Side-chain substitutions in a minibinder against a DUF503 protein

Target, a DUF503 domain-containing protein from Bacillota: MITAICNIEIYIYESNSLKDKRKVIKSLMNRIRERYNVSVSETDYNEKWNRAVISVAHVSNSRVLGEQIIDKVIDFIEKDGRVEITNTERMTY

Starting binder, 85 residues: HHMTLEEKIRSLKRQIIENKSQLKLVEAWLAYVERKEEKSKKEGASEEQIERDAFVIFLLRKLLKNVKENIKRRKKQLKEAEAKQ

Here is the predicted structure of the unmutated complex.
């Protein structure tokens, strides 16, 4: 059994305040949680108005399935249109 | 393609079963990781290892919460769909 984790750094287009960012981030995270059995939480740059790190985690008996779920979440974020992924860091626990 | 009401009900039932299975998996794994982290502290784990374990436990607790919320959401949707039959 493993925890598949990805720390995803994003830039939020057209954000001019923490309020603007929070609206986008909460919307994005809610949509991810509804579609996938993952945790998704903002874990860095919480005070920056145009950056965030979203940490995604999934528990699996299969490393391959865990990586596939992470890939789907990354693809979903890339297709959102409101944000740009600027870095990803994968780890297994 | 339009999903029939019967197909939607069947899909929701399957999703709930899958979520309940995932819930059991996450519960067991979280309990294991918490016990492992507690043992590591007693054995003198480094500050970095303690912080890493704490981060993973935080993510697992959030995962547990989300799986539980998904079950509640899908049960509500199922009840509403069944009322339309």
């Amino acid at each position: 059994m493993i925890t598949a984790i990805c720390n995803i750094e994003i830039y939020i287009y057209e954000s001019n305040s923490l309020k603007d960012k929070r609206k986008v981030i909460k919307s994005l995270m809610n949509r991810i949680r509804e579609r996938y059995n993952v945790s998704v939480s903002e874990t860095d740059y919480n005070e920056k108005w145009n950056r965030a790190v979203i940490s995604v985690a999934h528990v699996s008996n299969s490393r391959v399935l865990g990586e596939q779920i992470i890939d789907k979440v990354i693809d979903f974020i890339e297709k959102d249109g409101r944000v740009e992924i600027t870095n990803t860091e994968r780890m297994t626990y | 393609h339009h999903m029939t009401l019967e197909e939607k009900i069947r899909s929701l039932k399957r999703q709930i079963i899958e979520n309940k299975s995932q819930l059991k998996l996450v519960e067991a794994w979280l309990a294991y990781v918490e016990r492992k982290e507690e043992k590591s502290k007693k054995e003198g784990a480094s500050e970095e290892q303690i912080e890493r374990d704490a981060f993973v436990i935080f993510l697992l607790r959030k995962l547990l919460k989300n799986v539980k919320e998904n079950i509640k959401r899908r049960k509500k949707q199922l009840k509403e769909a069944e009322a339309k039959q």

The site was mostly a run of target strands, including T3, I5, S39, S41, T43, A57, H58, V59 and Y93, bordered by loop residues M1, N37 and V38 and helical R33 and E34. The binder laid two helices across it, the first carrying positions 19 to 33 and the second positions 52 to 74. All structures and effects here are a model's predictions and have not been verified experimentally. Each mutant was made from the baseline, the best design up to that point.

1. The N70→F mutant should bind less tightly than the baseline. Binder N70 had hydrogen-bonded to the backbone of target R33, whereas phenylalanine rested against target E34. A ring cannot make that bond, and touching a charged residue was probably poor compensation.

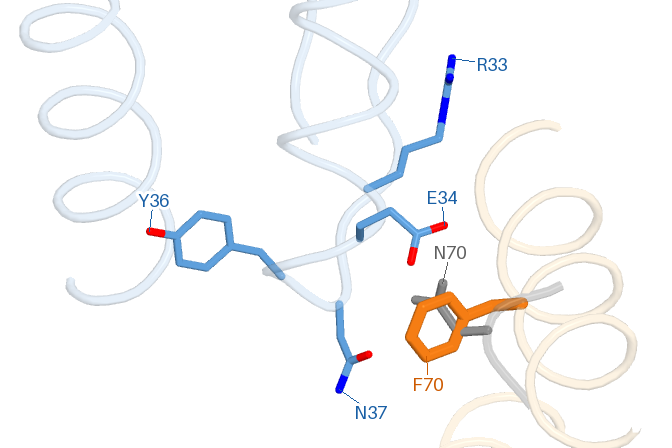
N70→F beside target R33, E34 and N37, with the old side chain gray, the new one orange and target residues blue. Throughout, dashed lines are the polar contacts of just the one model drawn; the text goes by what most predictions agree on, which may be fewer bonds.

2. F55→L with R74→K gave a predicted affinity loss. Binder F55 had leaned on target T43, and binder R74 had hydrogen-bonded to the backbone of target E34. Both replacements were conservative, yet neither held a steady contact. This mutant alone could not apportion the cost.

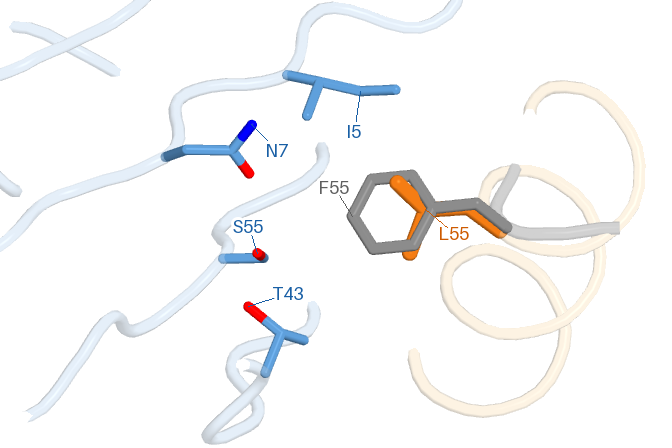
F55→L near target I5, N7, T43 and S55.

3. Carrying L63→A, the binder was predicted to bind worse. Leucine had sat mid-interface against target V38, S39, H58 and V59. Alanine reached only S39, presumably leaving a hollow where nonpolar surface had been buried.

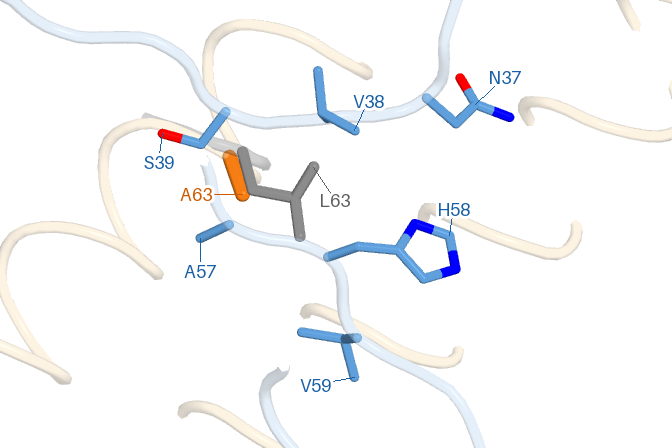
L63→A among target V38, S39, H58 and V59.

4. After L63→F and V67→S, the binder was expected to bind more loosely. The ring kept target V38 and S39 but lost H58 and V59, while binder position 67 had no steady contact before or after. Binder N66 and N70 also lost their hydrogen bonds to the target backbone, suggesting that the pair had unsettled the second helix.

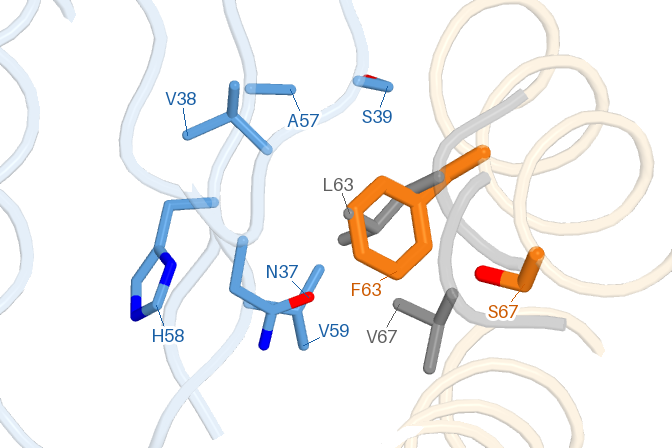
L63→F and V67→S near target N37, V38, S39, H58 and V59.

5. The F55→S mutant should bind less tightly than the baseline. Small, polar serine gave up the contact with target T43 and made no steady replacement. This single substitution suggested that the ring's reach across the strands was useful.

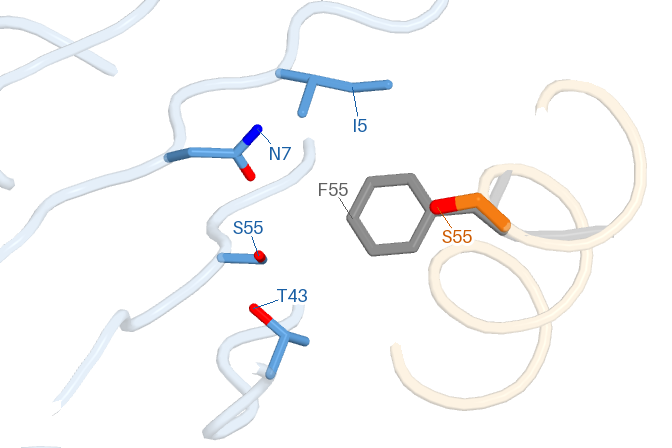
F55→S near target I5, N7, T43 and S55.

6. Q22→F with A28→E gave a large predicted affinity gain and became the baseline. Binder Q22 had touched target N37 and hydrogen-bonded to the backbone of target V59. Phenylalanine traded that bond for a broad surface against target N37, H58 and V59. Elsewhere, binder V67 gained target N37 and binder V26 lost target V59. Binder position 28 had no steady contact either way, so the ring was the likelier cause, although neither substitution was tested alone.

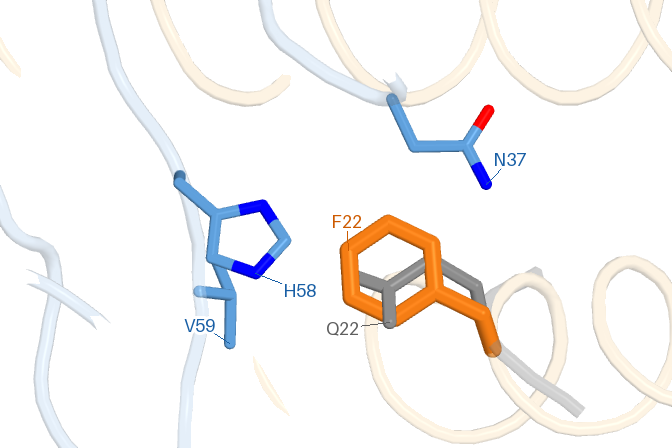
Q22→F against target N37, H58 and V59.

7. Carrying L63→F by itself, the binder was predicted to bind far worse than the new baseline. The ring kept leucine's four partners and added target N37 and A57. However, binder F22 lost target N37 and H58, and binder N19 lost its hydrogen bond to N37. The two rings probably competed for one patch.

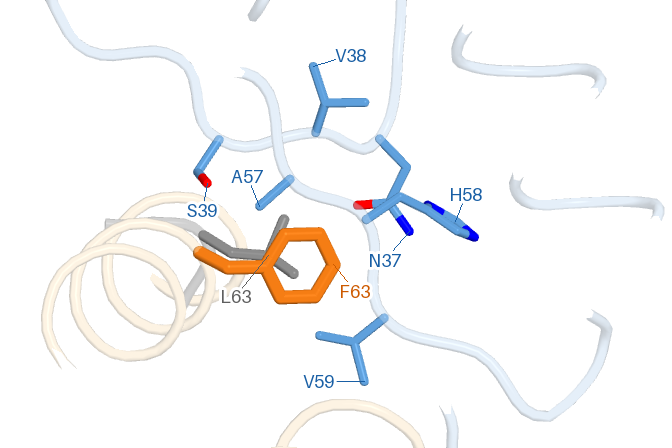
L63→F among target N37, V38, S39, A57, H58 and V59.

8. After L25→K and L60→Y, the binder was predicted to bind much more loosely. Lysine kept target M1 but lost target V59. Binder L60 had only grazed target T3 and V59; tyrosine hydrogen-bonded to the first and pressed on the second, while binder L63 lost target H58. Either a charge beside a nonpolar patch or crowding by the ring could have been responsible.

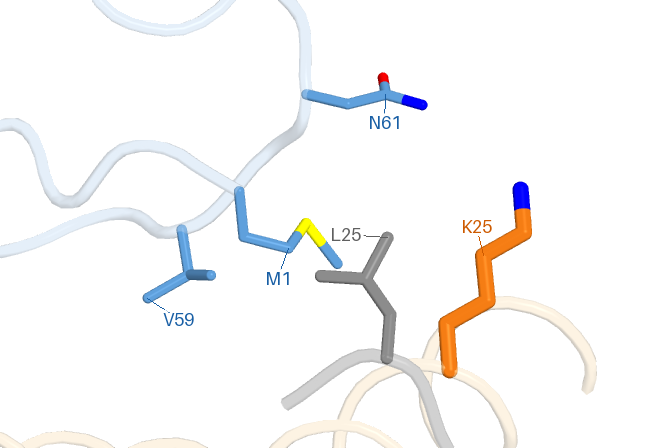
L25→K near target M1, V59 and N61.

9. The N19→H, L25→F mutant should bind less tightly than the baseline. Histidine preserved the hydrogen bond to target N37 and added contact with it. Phenylalanine kept target M1 but not V59, and the distant bond from binder R74 to target E34 disappeared. The contacts did not single out a cause.

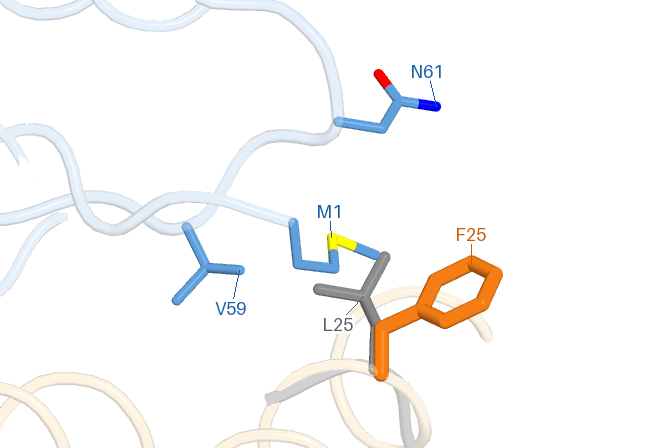
L25→F near target M1, V59 and N61.

10. K62→G gave a predicted affinity gain and was carried forward. Lysine had just brushed target S39 and S41, and glycine brushed only S39. Removing a long, charged side chain from the interface rim may have helped, but glycine usually destabilizes helices, and the contacts did not explain the result.

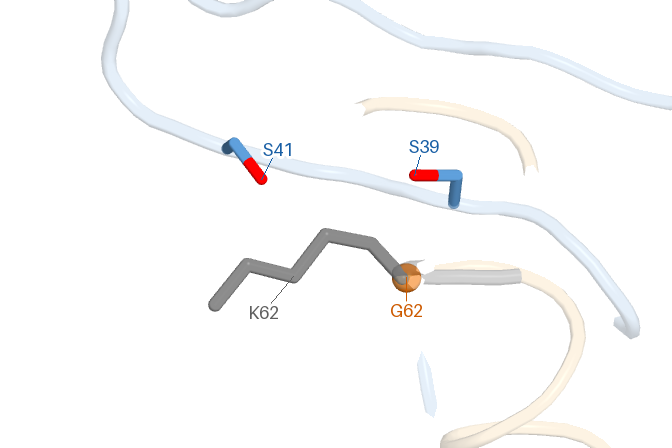
K62→G near target S39 and S41.

11. Carrying V33→P and F55→E, the binder was predicted to bind far worse. Binder position 33 lost target Y93 and position 55 lost target T43. Hydrogen bonds from binder W29 to target T3 and binder D53 to target Y93 also went, as did binder F58's contact with target S41. Proline may have bent the first helix, compounding the loss of the ring.

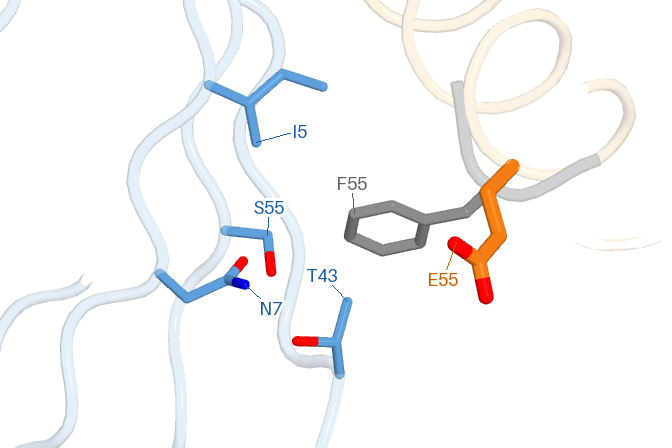
F55→E near target I5, N7, T43 and S55.

12. After L60→F, the binder was expected to bind much more loosely. The ring turned leucine's glancing contacts with target T3 and V59 into firm ones, but binder L63 again lost target H58. Tyrosine had come with the same loss in mutant 8, so an aromatic here probably crowded the center.

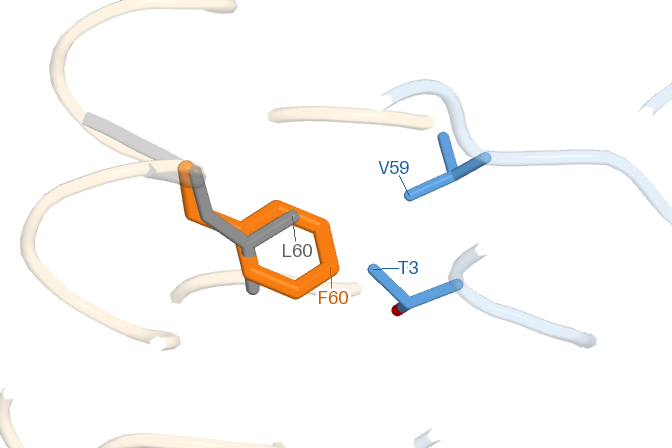
L60→F against target T3 and V59.

13. The R74→P mutant should bind about as well as the baseline, which stayed in place. Proline lost the hydrogen bond to the backbone of target E34 and made no steady contact. That peripheral bond seemed dispensable, pointing to F55→L as the likelier cost in mutant 2.

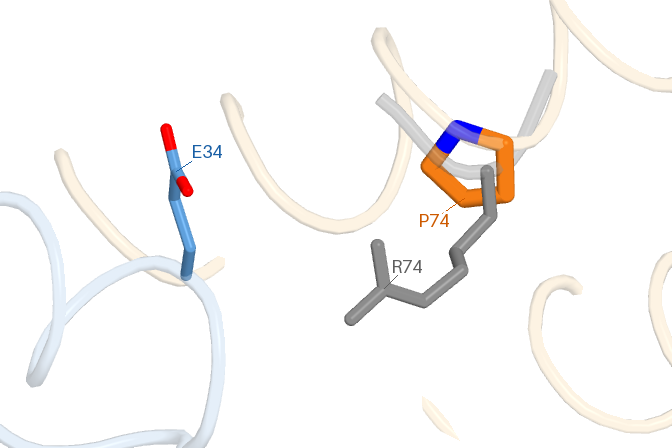
R74→P near target E34.

14. R52→Q left predicted affinity about level and was not kept. Both side chains lay against target Y93, so this contact apparently did not need a positive charge.

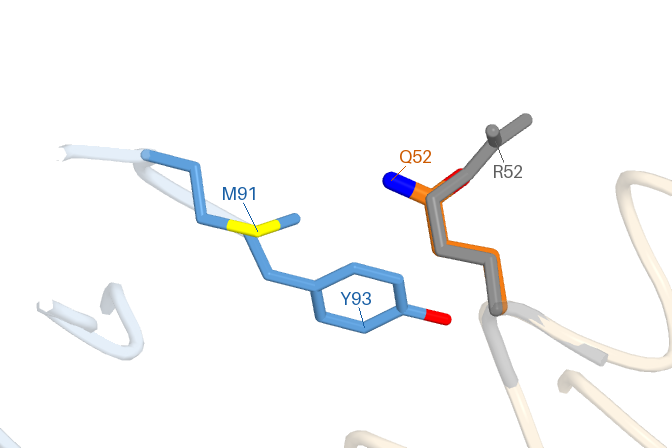
R52→Q near target M91 and Y93.

15. Carrying V56→Q, the binder was predicted to bind like the baseline, which was retained. Glutamine kept valine's contact with target Y93 and reached target T3, adding a hydrogen bond. Meanwhile binder V33 and D53 lost their hold on Y93, so gains and losses may have canceled.

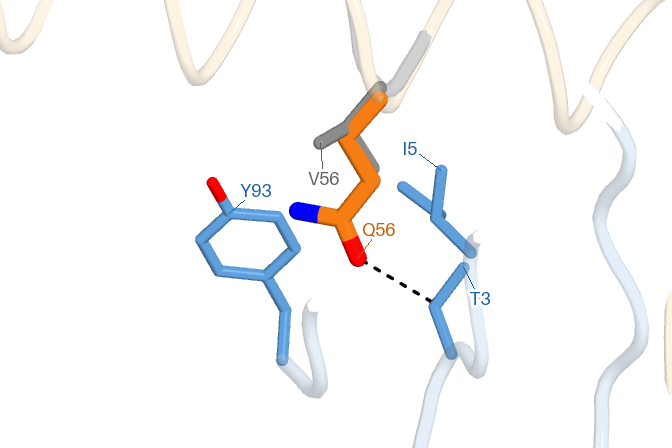
V56→Q near target T3, I5 and Y93.

16. After L59→W, the binder was predicted to bind more loosely. Leucine had touched target I5 and A57, with a backbone hydrogen bond to target S39. Tryptophan spread over those three and target V40, S41, T43 and S55, but the bond disappeared. Binder W29 also lost target T3 and V59, and binder V33 lost target Y93, as though the bulk had pushed the first helix away.

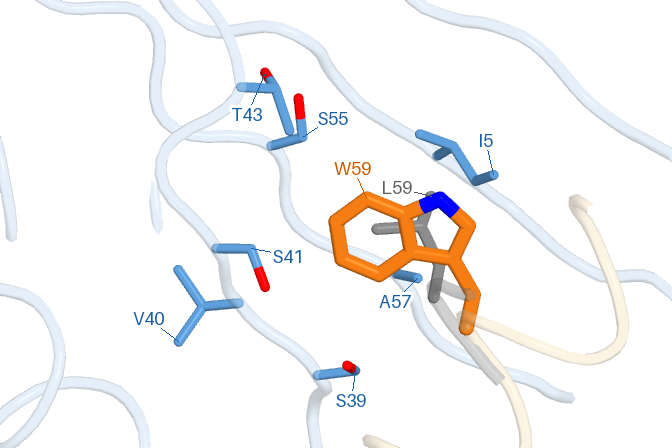
L59→W over target I5, S39, S41, T43, S55 and A57.

The best design was mutant 10, carrying Q22→F, A28→E and K62→G, and it was predicted to bind far better than the start: HHMTLEEKIRSLKRQIIENKSFLKLVEEWLAYVERKEEKSKKEGASEEQIERDAFVIFLLRGLLKNVKENIKRRKKQLKEAEAKQ

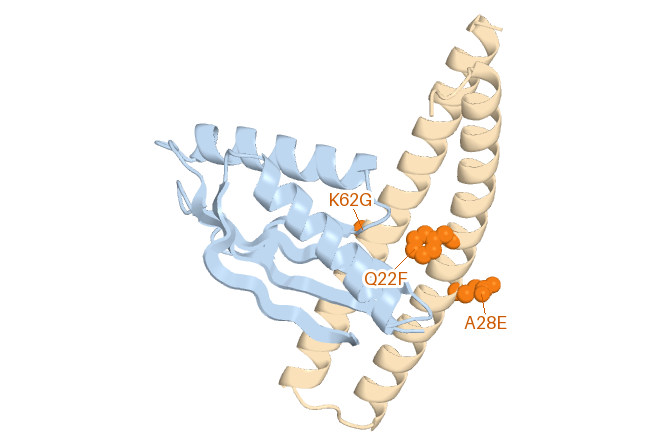
The final complex, with the target pale blue, the binder pale orange and the substituted side chains as orange spheres.

For this target, the predictions favored a nonpolar center of carefully matched size. On the binder, that meant leucines at 59, 60 and 63, flanked by F55 over target T43 and F22 (introduced with E28) over target N37, H58 and V59. Binder L25 and W29 covered target M1, though W29 was never varied. Around the center, the favored design used asparagines: binder N19 bonded to target N37, and N66 and N70 to the backbone around target R33 to V38. Glycine was preferred to lysine at binder position 62, while 52, 56 and 74 each tolerated a single substitution.

The predictions argued against aromatics at binder positions 59, 60, 63 and 70, against shrinking 55 or 63, and, less certainly, against proline at 33. Extra contacts from a larger side chain tended to be a poor trade when central neighbors lost theirs.